User: The target is the biotin-requiring enzyme from Zunongwangia, possibly just one domain of it.

Target sequence: MLKFLAKLFQLSEKRNNTNAHLENLTPTGEKALITAPEIKGESEFKVSEILIENEGKAAKGQVICSLESKSLSFELESFENAILRWKCKKGDIVKTDDEIVEIELIK

Starting antibody Fv, with VH and VL each numbered sequentially: VH: EVQLVESGGGLVRPGRSLRLSCTVSGFSLKTLSISWVRQAPGKGLEWISFILREGFGGTKEYAASVKGRFTISRDDSKNIAYLQMNSLKTEDTAVYYCTRARFFKFLNQIFLTFVVWGQGTTVTVSS VL: DIQMTQSPSSLSASVGDRVTITCRTSQDIFDLLAWYQQKPGKAPKLLIFDADSLETGVPSRFSGSGSGTVFTLTISSLQPEDFAAYYCQQSFSSTVTFGQGTRLEIK

Here is the predicted structure of the unmutated complex.
Amino acid sequence: MLKFLAKLFQLSEKRNNTNAHLENLTPTGEKALITAPEIKGESEFKVSEILIENEGKAAKGQVICSLESKSLSFELESFENAILRWKCKKGDIVKTDDEIVEIELIK
Amino acid sequence: EVQLVESGGGLVRPGRSLRLSCTVSGFSLKTLSISWVRQAPGKGLEWISFILREGFGGTKEYAASVKGRFTISRDDSKNIAYLQMNSLKTEDTAVYYCTRARFFKFLNQIFLTFVVWGQGTTVTVSS
Amino acid sequence: DIQMTQSPSSLSASVGDRVTITCRTSQDIFDLLAWYQQKPGKAPKLLIFDADSLETGVPSRFSGSGSGTVFTLTISSLQPEDFAAYYCQQSFSSTVTFGQGTRLEIK
């Protein structure tokens, strides 16, 4: 469990370059859906925080929300520079594969 | 990417105080947890302190070597984290790094790795 | 505190060599171990977390293995830019500790 959980903090490998200033980046049209992770021994999580407003921009590696259960608390990070379109709100209970946020990549 | 820039280092006499600043850019500091790590000349790395972001209660921890003398803090509105160093000793001579800590919490245990590091600021404590 | 002992303390090798650095811990830390590289005059850089997970942007010639109390960092084919100090770090305890370091030098 710990090893699997720790890997959830790793964002997917990105192409090559570090990002520029967010305000200068524009949508690429490429989208991805971030869903609630599968974690052994945990069936559901509360969305404890949403840190980026809807339609807001997040940088690669930036914490965008947090999830908590009885025994576990962790953060989700954006794996790209992106615009976020939330599918949940603070206080929601999410289960494995429930939709959390759609991201649209910017560059 | 997040960037961390330390400042406030310098030469001070033993028993004096110094405040280090860690200026954060690229992200809002409110979304980050911060740690300080130091390295004495010719020596290895020594963790000093961390402060969690406000959403995790702003929890602070300190290494035994500095507990009671150093205070970590953050001002999220200014995007600056601080390390207040009081009662400095010659043993505190080091390069001080500000880091972004990646963590999770399981039960009552906090787990950290240091994913982004500043360039460091040098503190020299000598008579 | 959890004591971290690296071996060897220093090592000379040639470009193209396979090198292995070992970190031993005073207690079981499961897979909660990280490896850092530090070049002279520079800040450390995270290479490996969770014992065997490669951080984004780190070359695939770096790999980690182990669990419990014995961990290894391996560089499969040494490059000129890999001559540096390497540190292990436990992330199991709320008090963080590093190994004493391993200096890798060019032969």

No experiment stands behind these structures or binding outcomes; all are predictions.

What happens with VH F106Y in CDR-H3 and VL T56I in CDR-L2?

Reply: The variant is a better predicted binder and becomes the working design. VH Y106 still rests against target S71 and L72 but gives up target L2, while VL I56 meets target K60 as threonine does. VL D52 also loses its salt bridge to target K7. These contacts do not explain the gain.

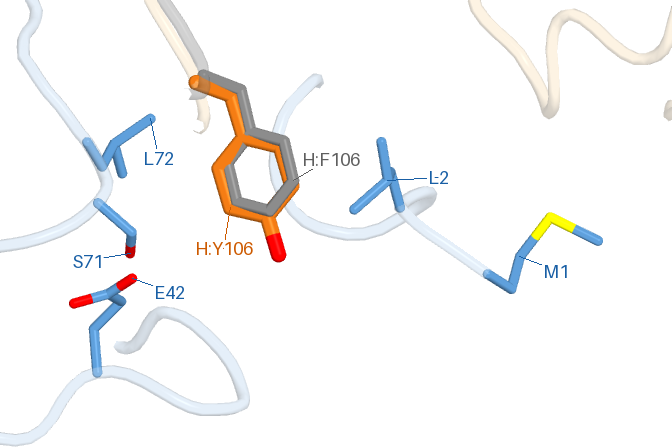
VH F106Y near target L2, S71 and L72, with the old side chain gray, the new one orange and target residues blue. Only one of the repeated predictions is pictured each time, with dashes for its possible hydrogen bonds; some don't hold up in repeat predictions, and the text doesn't count them.

User: What about VH R53F in CDR-H2 with VL D50E in CDR-L2?

Reply: Predicted binding is much weaker, so both are dropped. VH R53 forms salt bridges with target E49 and E75, which phenylalanine cannot do, whereas VL D50 only grazes target K3. The lost charge is the likelier cause, though the variant has no reliable pose to inspect.

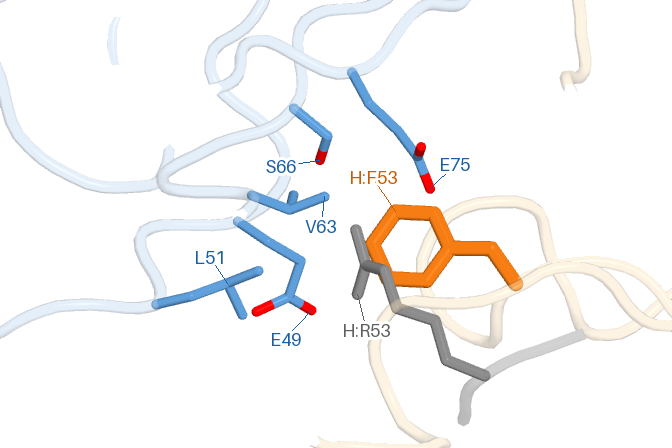
VH R53F with target E49, S66 and E75.

User: And VH G55F in CDR-H2, with VH F103W and K105E in CDR-H3?

Reply: Predicted affinity is about the same, and the working design stays. VH F55 lies against target S48 and E49, where glycine scarcely reaches E49. VH W103 turns a faint contact with target E75 into a hydrogen bond, and VH F104 picks up target F4, all without net benefit. VH position 105 keeps its hydrogen bond to target S73 despite the charge reversal, as that bond joins backbone to backbone.

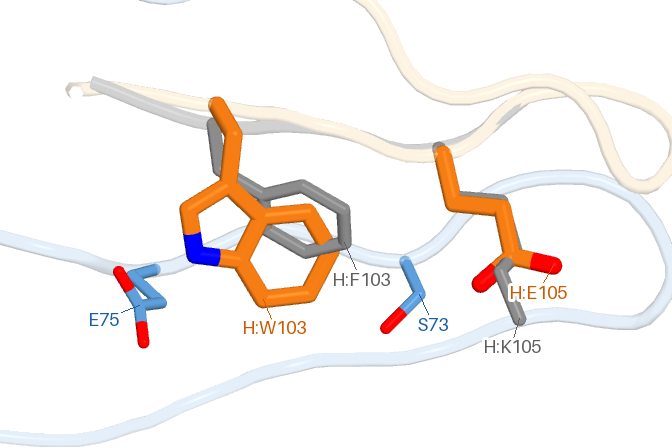
VH K105E and F103W with target S73 and E75.

User: How does VH R102L in CDR-H3 fare with VL D31I in CDR-L1?

Reply: This is a far poorer predicted binder and is set aside. VH R102 touches target F9 and pairs with target E77, while VL D31 hydrogen-bonds to the backbone of target K3. Neither hydrophobic side chain can supply those polar interactions, and the new pose is uncertain.

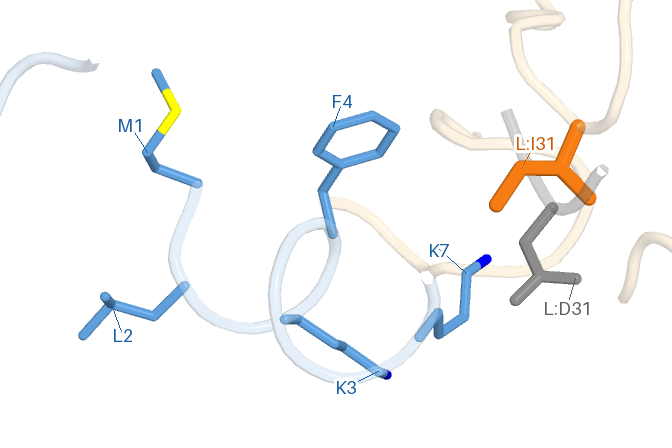
VL D31I beside target L2, K3 and F4.

User: What if VH F27N in CDR-H1 accompanies VH R102F?

Reply: Predicted affinity decreases sharply, and neither is kept. VH F27 covers the target loop at A59, G61 and Q62, but the variant cannot be placed with confidence. VH R102 again loses the charge that pairs with target E77, a plausible common cause.

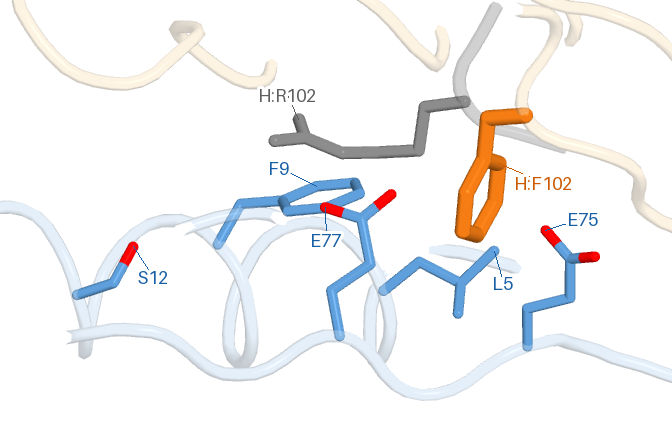
VH R102F with target F9, E75 and E77.

User: What do VH R53Y, R100E and Y106L do together?

Reply: The predicted effect is strongly negative, so the working design stands. VH R100, in CDR-H3, normally bonds to the backbone of target G61 and pairs with target E77, which glutamate would probably repel. The VH R53 salt bridges and the VH Y106 ring also go. With no dependable pose, the loss cannot be apportioned.

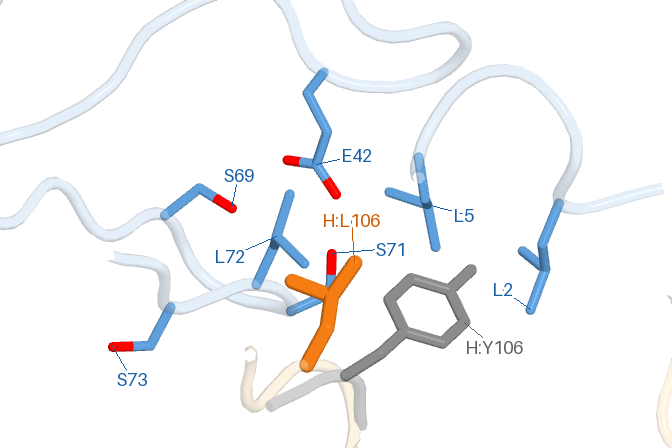
VH Y106L, overlaid on the earlier design's pose, near target S71 and L72.

User: How about VH F104Y and Y106N, both in CDR-H3?

Reply: Predicted binding is far weaker, and the pair is discarded. VH F104 sits between target L5, in a helix, and F74, in a strand. A hydroxyl may suit that greasy spot poorly, and asparagine offers target S71 and L72 less surface than tyrosine. Both ideas are inferences, since no convincing pose emerges.

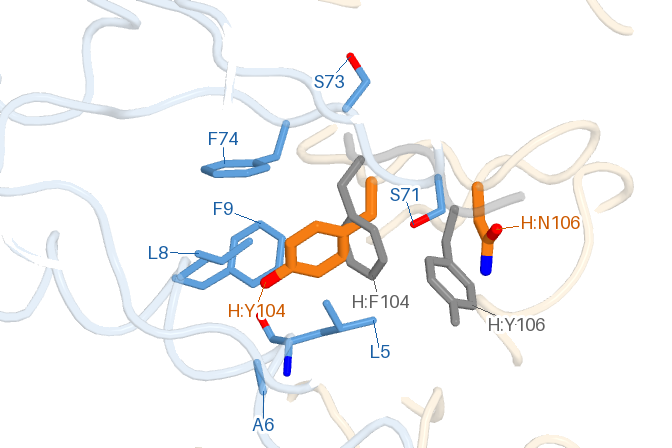
VH F104Y and Y106N, overlaid on the earlier design's pose, with target L5, F9, S71 and F74.

User: What comes of VH F56K in CDR-H2 and VL D52Y in CDR-L2?

Reply: The predicted effect is roughly neutral, so neither carries forward. VH K56 keeps the contact with target E75 and adds a salt bridge to target E49 and hydrogen bonds to target S66 and S73. VH R53 also bonds to target S66. However, VL Y52 trades a salt bridge with target K3 for simple contact, and VL D31 stops packing against that lysine. Gains and losses may cancel.

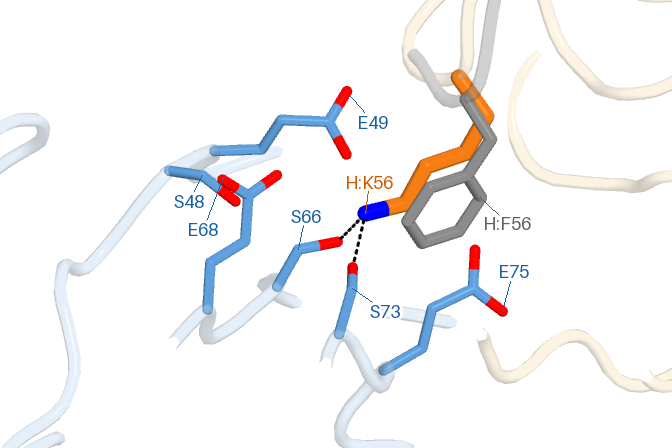
VH F56K among target E49, S66, S73 and E75.

User: And VH R53N and Y106Q with VL I56R?

Reply: Predicted affinity decreases greatly, leaving the working design unchanged. Asparagine cannot replace the VH R53 salt bridges, glutamine removes the ring beside target S71 and L72, and VL R56 brings positive charge near target K60. Any could contribute, and the pose is too doubtful to tell.

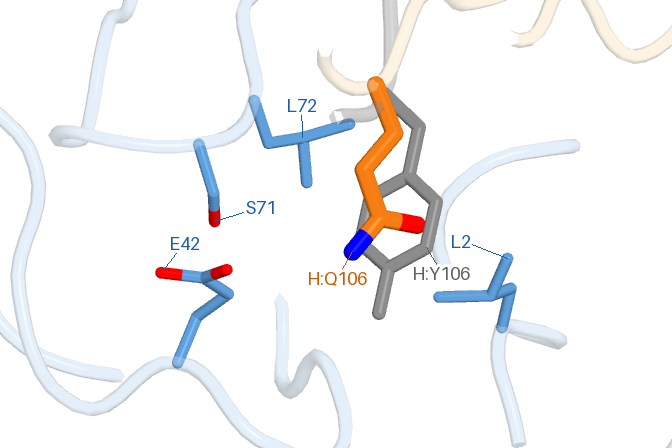
VH Y106Q near target S71 and L72.

User: What happens with VH F104L and Y106E?

Reply: The variant is a poorer predicted binder and is not adopted. VH L104 retains target F74 but exchanges target L5 for L2, and VH E106 holds target L72 while losing S71. The pose shifts, and VH F103 meets target S73. The aromatic rings may be what seats this loop best.

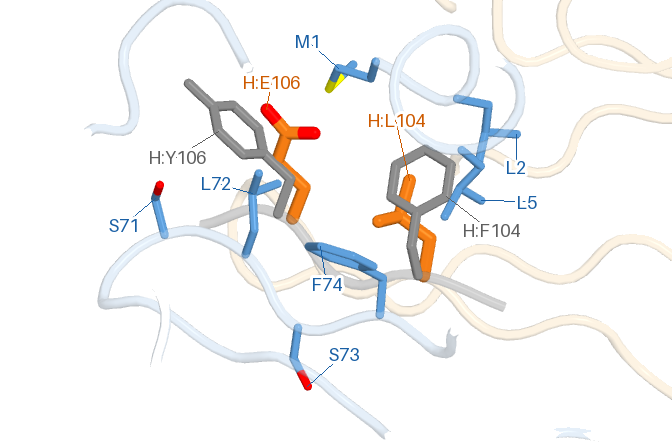
VH F104L and Y106E with target L2, L5, S71, L72 and F74.

User: What about VH F104R with VL F30Y in CDR-L1?

Reply: Predicted binding is weaker, so both are left behind. VL F30 has no consistent target contact to lose, whereas VH R104 puts a charge where phenylalanine meets target L5 and F74. That mismatch is the likelier problem, although the modelled placement is unreliable.

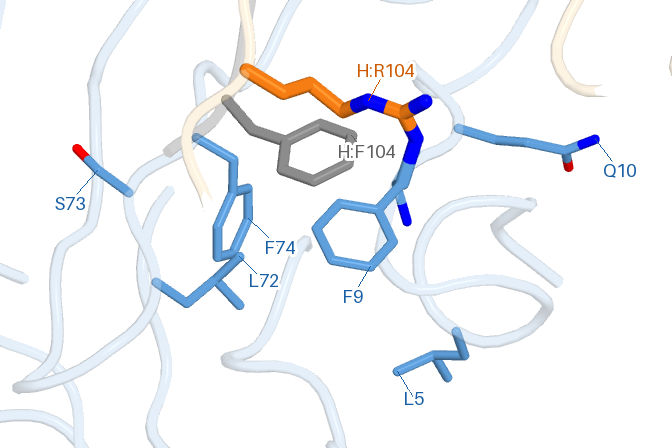
VH F104R with target L5, F9 and F74.

User: How do VH F27Q, VL F30Y and VL D31I fare?

Reply: Predicted affinity increases, and all three enter the working design. VH Q27 keeps target Q62 but releases A59 and G61. VL Y30 now reaches target L2, and VL I31 gives up the hydrogen bond to target K3 while lying against L2 and K3. Hydrophobic contact around target L2 may help, though no replacement is isolated. Both VL replacements appear in earlier losing variants, which points suspicion at their partners, VH R102L and F104R.

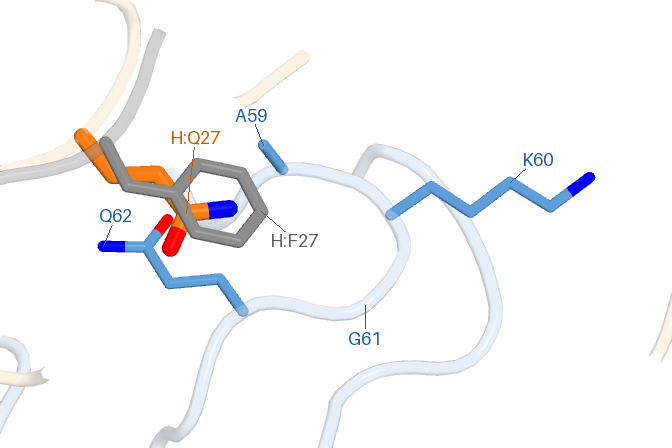
VH F27Q beside target A59, G61 and Q62.

User: And VH K30R in CDR-H1 with VL I56T?

Reply: The predicted effect is positive, making this the working design. VH K30 has no stable target contact, but arginine's longer reach allows a hydrogen bond to the backbone of target L51. VL position 56, back to its original threonine, only brushes target K60 either way. The new bond is the more plausible source of the gain.

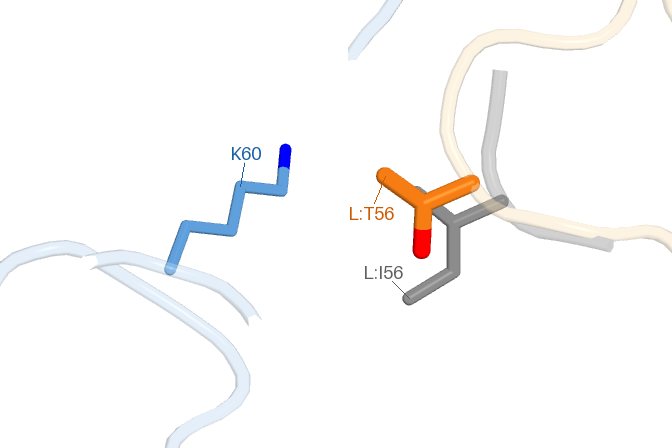
VL I56T beside target K60.

User: What do VH G55T, F104G and L107Y do?

Reply: Predicted binding is much weaker, and none is retained. Glycine removes the side chain nestled among target L5, L72 and F74, probably a costly loss. VH G55 hardly contacts target E49, while VH L107, in CDR-H3, touches target S71 and shares a backbone hydrogen bond with it. Larger residues might disturb either site, but there is no trustworthy pose.

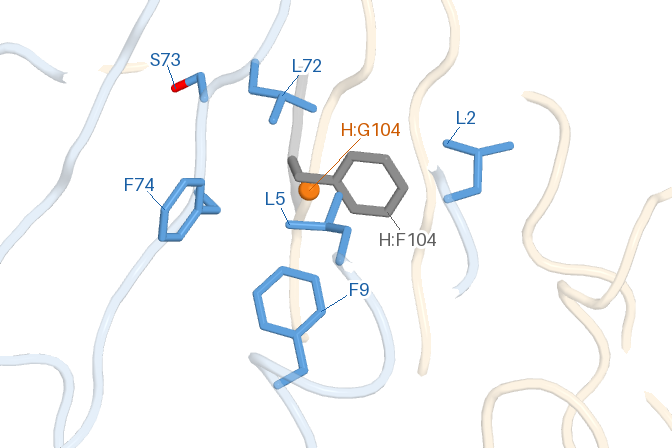
VH F104G with target L5, L72 and F74.

User: What about VH K105F and Y106K?

Reply: This is a much poorer predicted binder, so the working design holds. Phenylalanine could in principle keep the VH K105 backbone bond to target S73, while lysine replaces the ring against target S71 and L72. The pose is unresolved, but every variant that removes the ring at VH 106 fares worse.

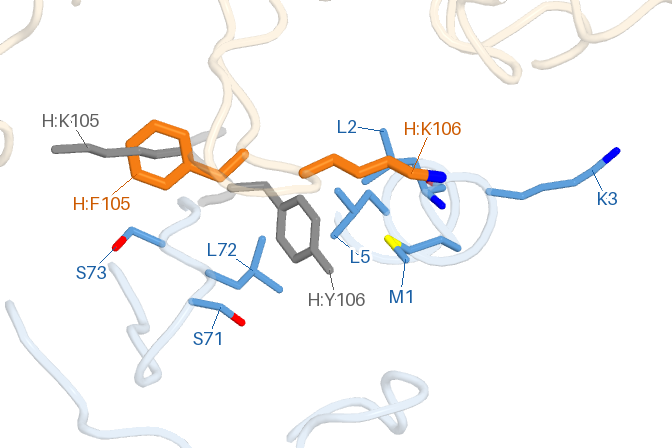
VH K105F and Y106K, overlaid on the earlier design's pose, near target S71, L72 and S73.

User: Which design is best overall, and what does this target want?

Reply: The best carries VH F27Q, K30R and F106Y with VL F30Y and D31I. It is a far better predicted binder than the start, with moderate confidence in its interface.

Final sequence: VH: EVQLVESGGGLVRPGRSLRLSCTVSGQSLRTLSISWVRQAPGKGLEWISFILREGFGGTKEYAASVKGRFTISRDDSKNIAYLQMNSLKTEDTAVYYCTRARFFKYLNQIFLTFVVWGQGTTVTVSS VL: DIQMTQSPSSLSASVGDRVTITCRTSQDIYILLAWYQQKPGKAPKLLIFDADSLETGVPSRFSGSGSGTVFTLTISSLQPEDFAAYYCQQSFSSTVTFGQGTRLEIK

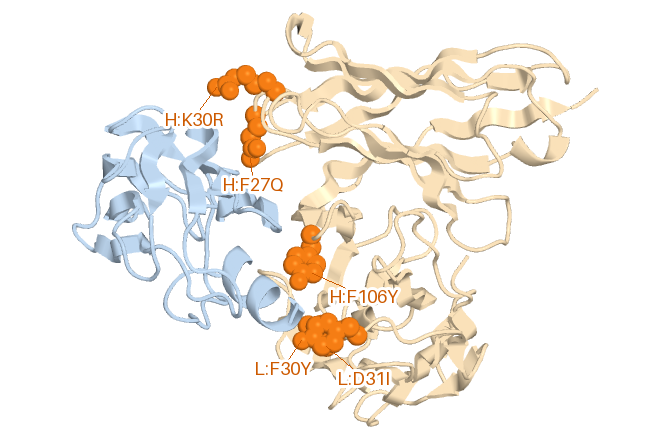
The final complex, with the target pale blue, the binder pale orange and side chains that differ from the start as orange spheres.

The predictions favor arginines facing the target's acidic strands: VH R53 for E49 and E75, and VH R100 and R102 for E77. They favor phenylalanine at VH 104 against target L5, L72 and F74, and tyrosine at VH 106 against target S71 and L72, flanked by backbone bonds from VH 105 and 107 to target S73 and S71. At the edge, VH R30 reaches the backbone of target L51. VL Y30 and I31 belong to an improving variant, but the final model's steady contacts all come from VH.

The predictions argue against removing the arginines, making VH 104 smaller or more polar, or losing the ring at VH 106, while extra contacts around VH 55, 56 and 103 bring no net gain. Because replacements always come in groups, these preferences remain inferences.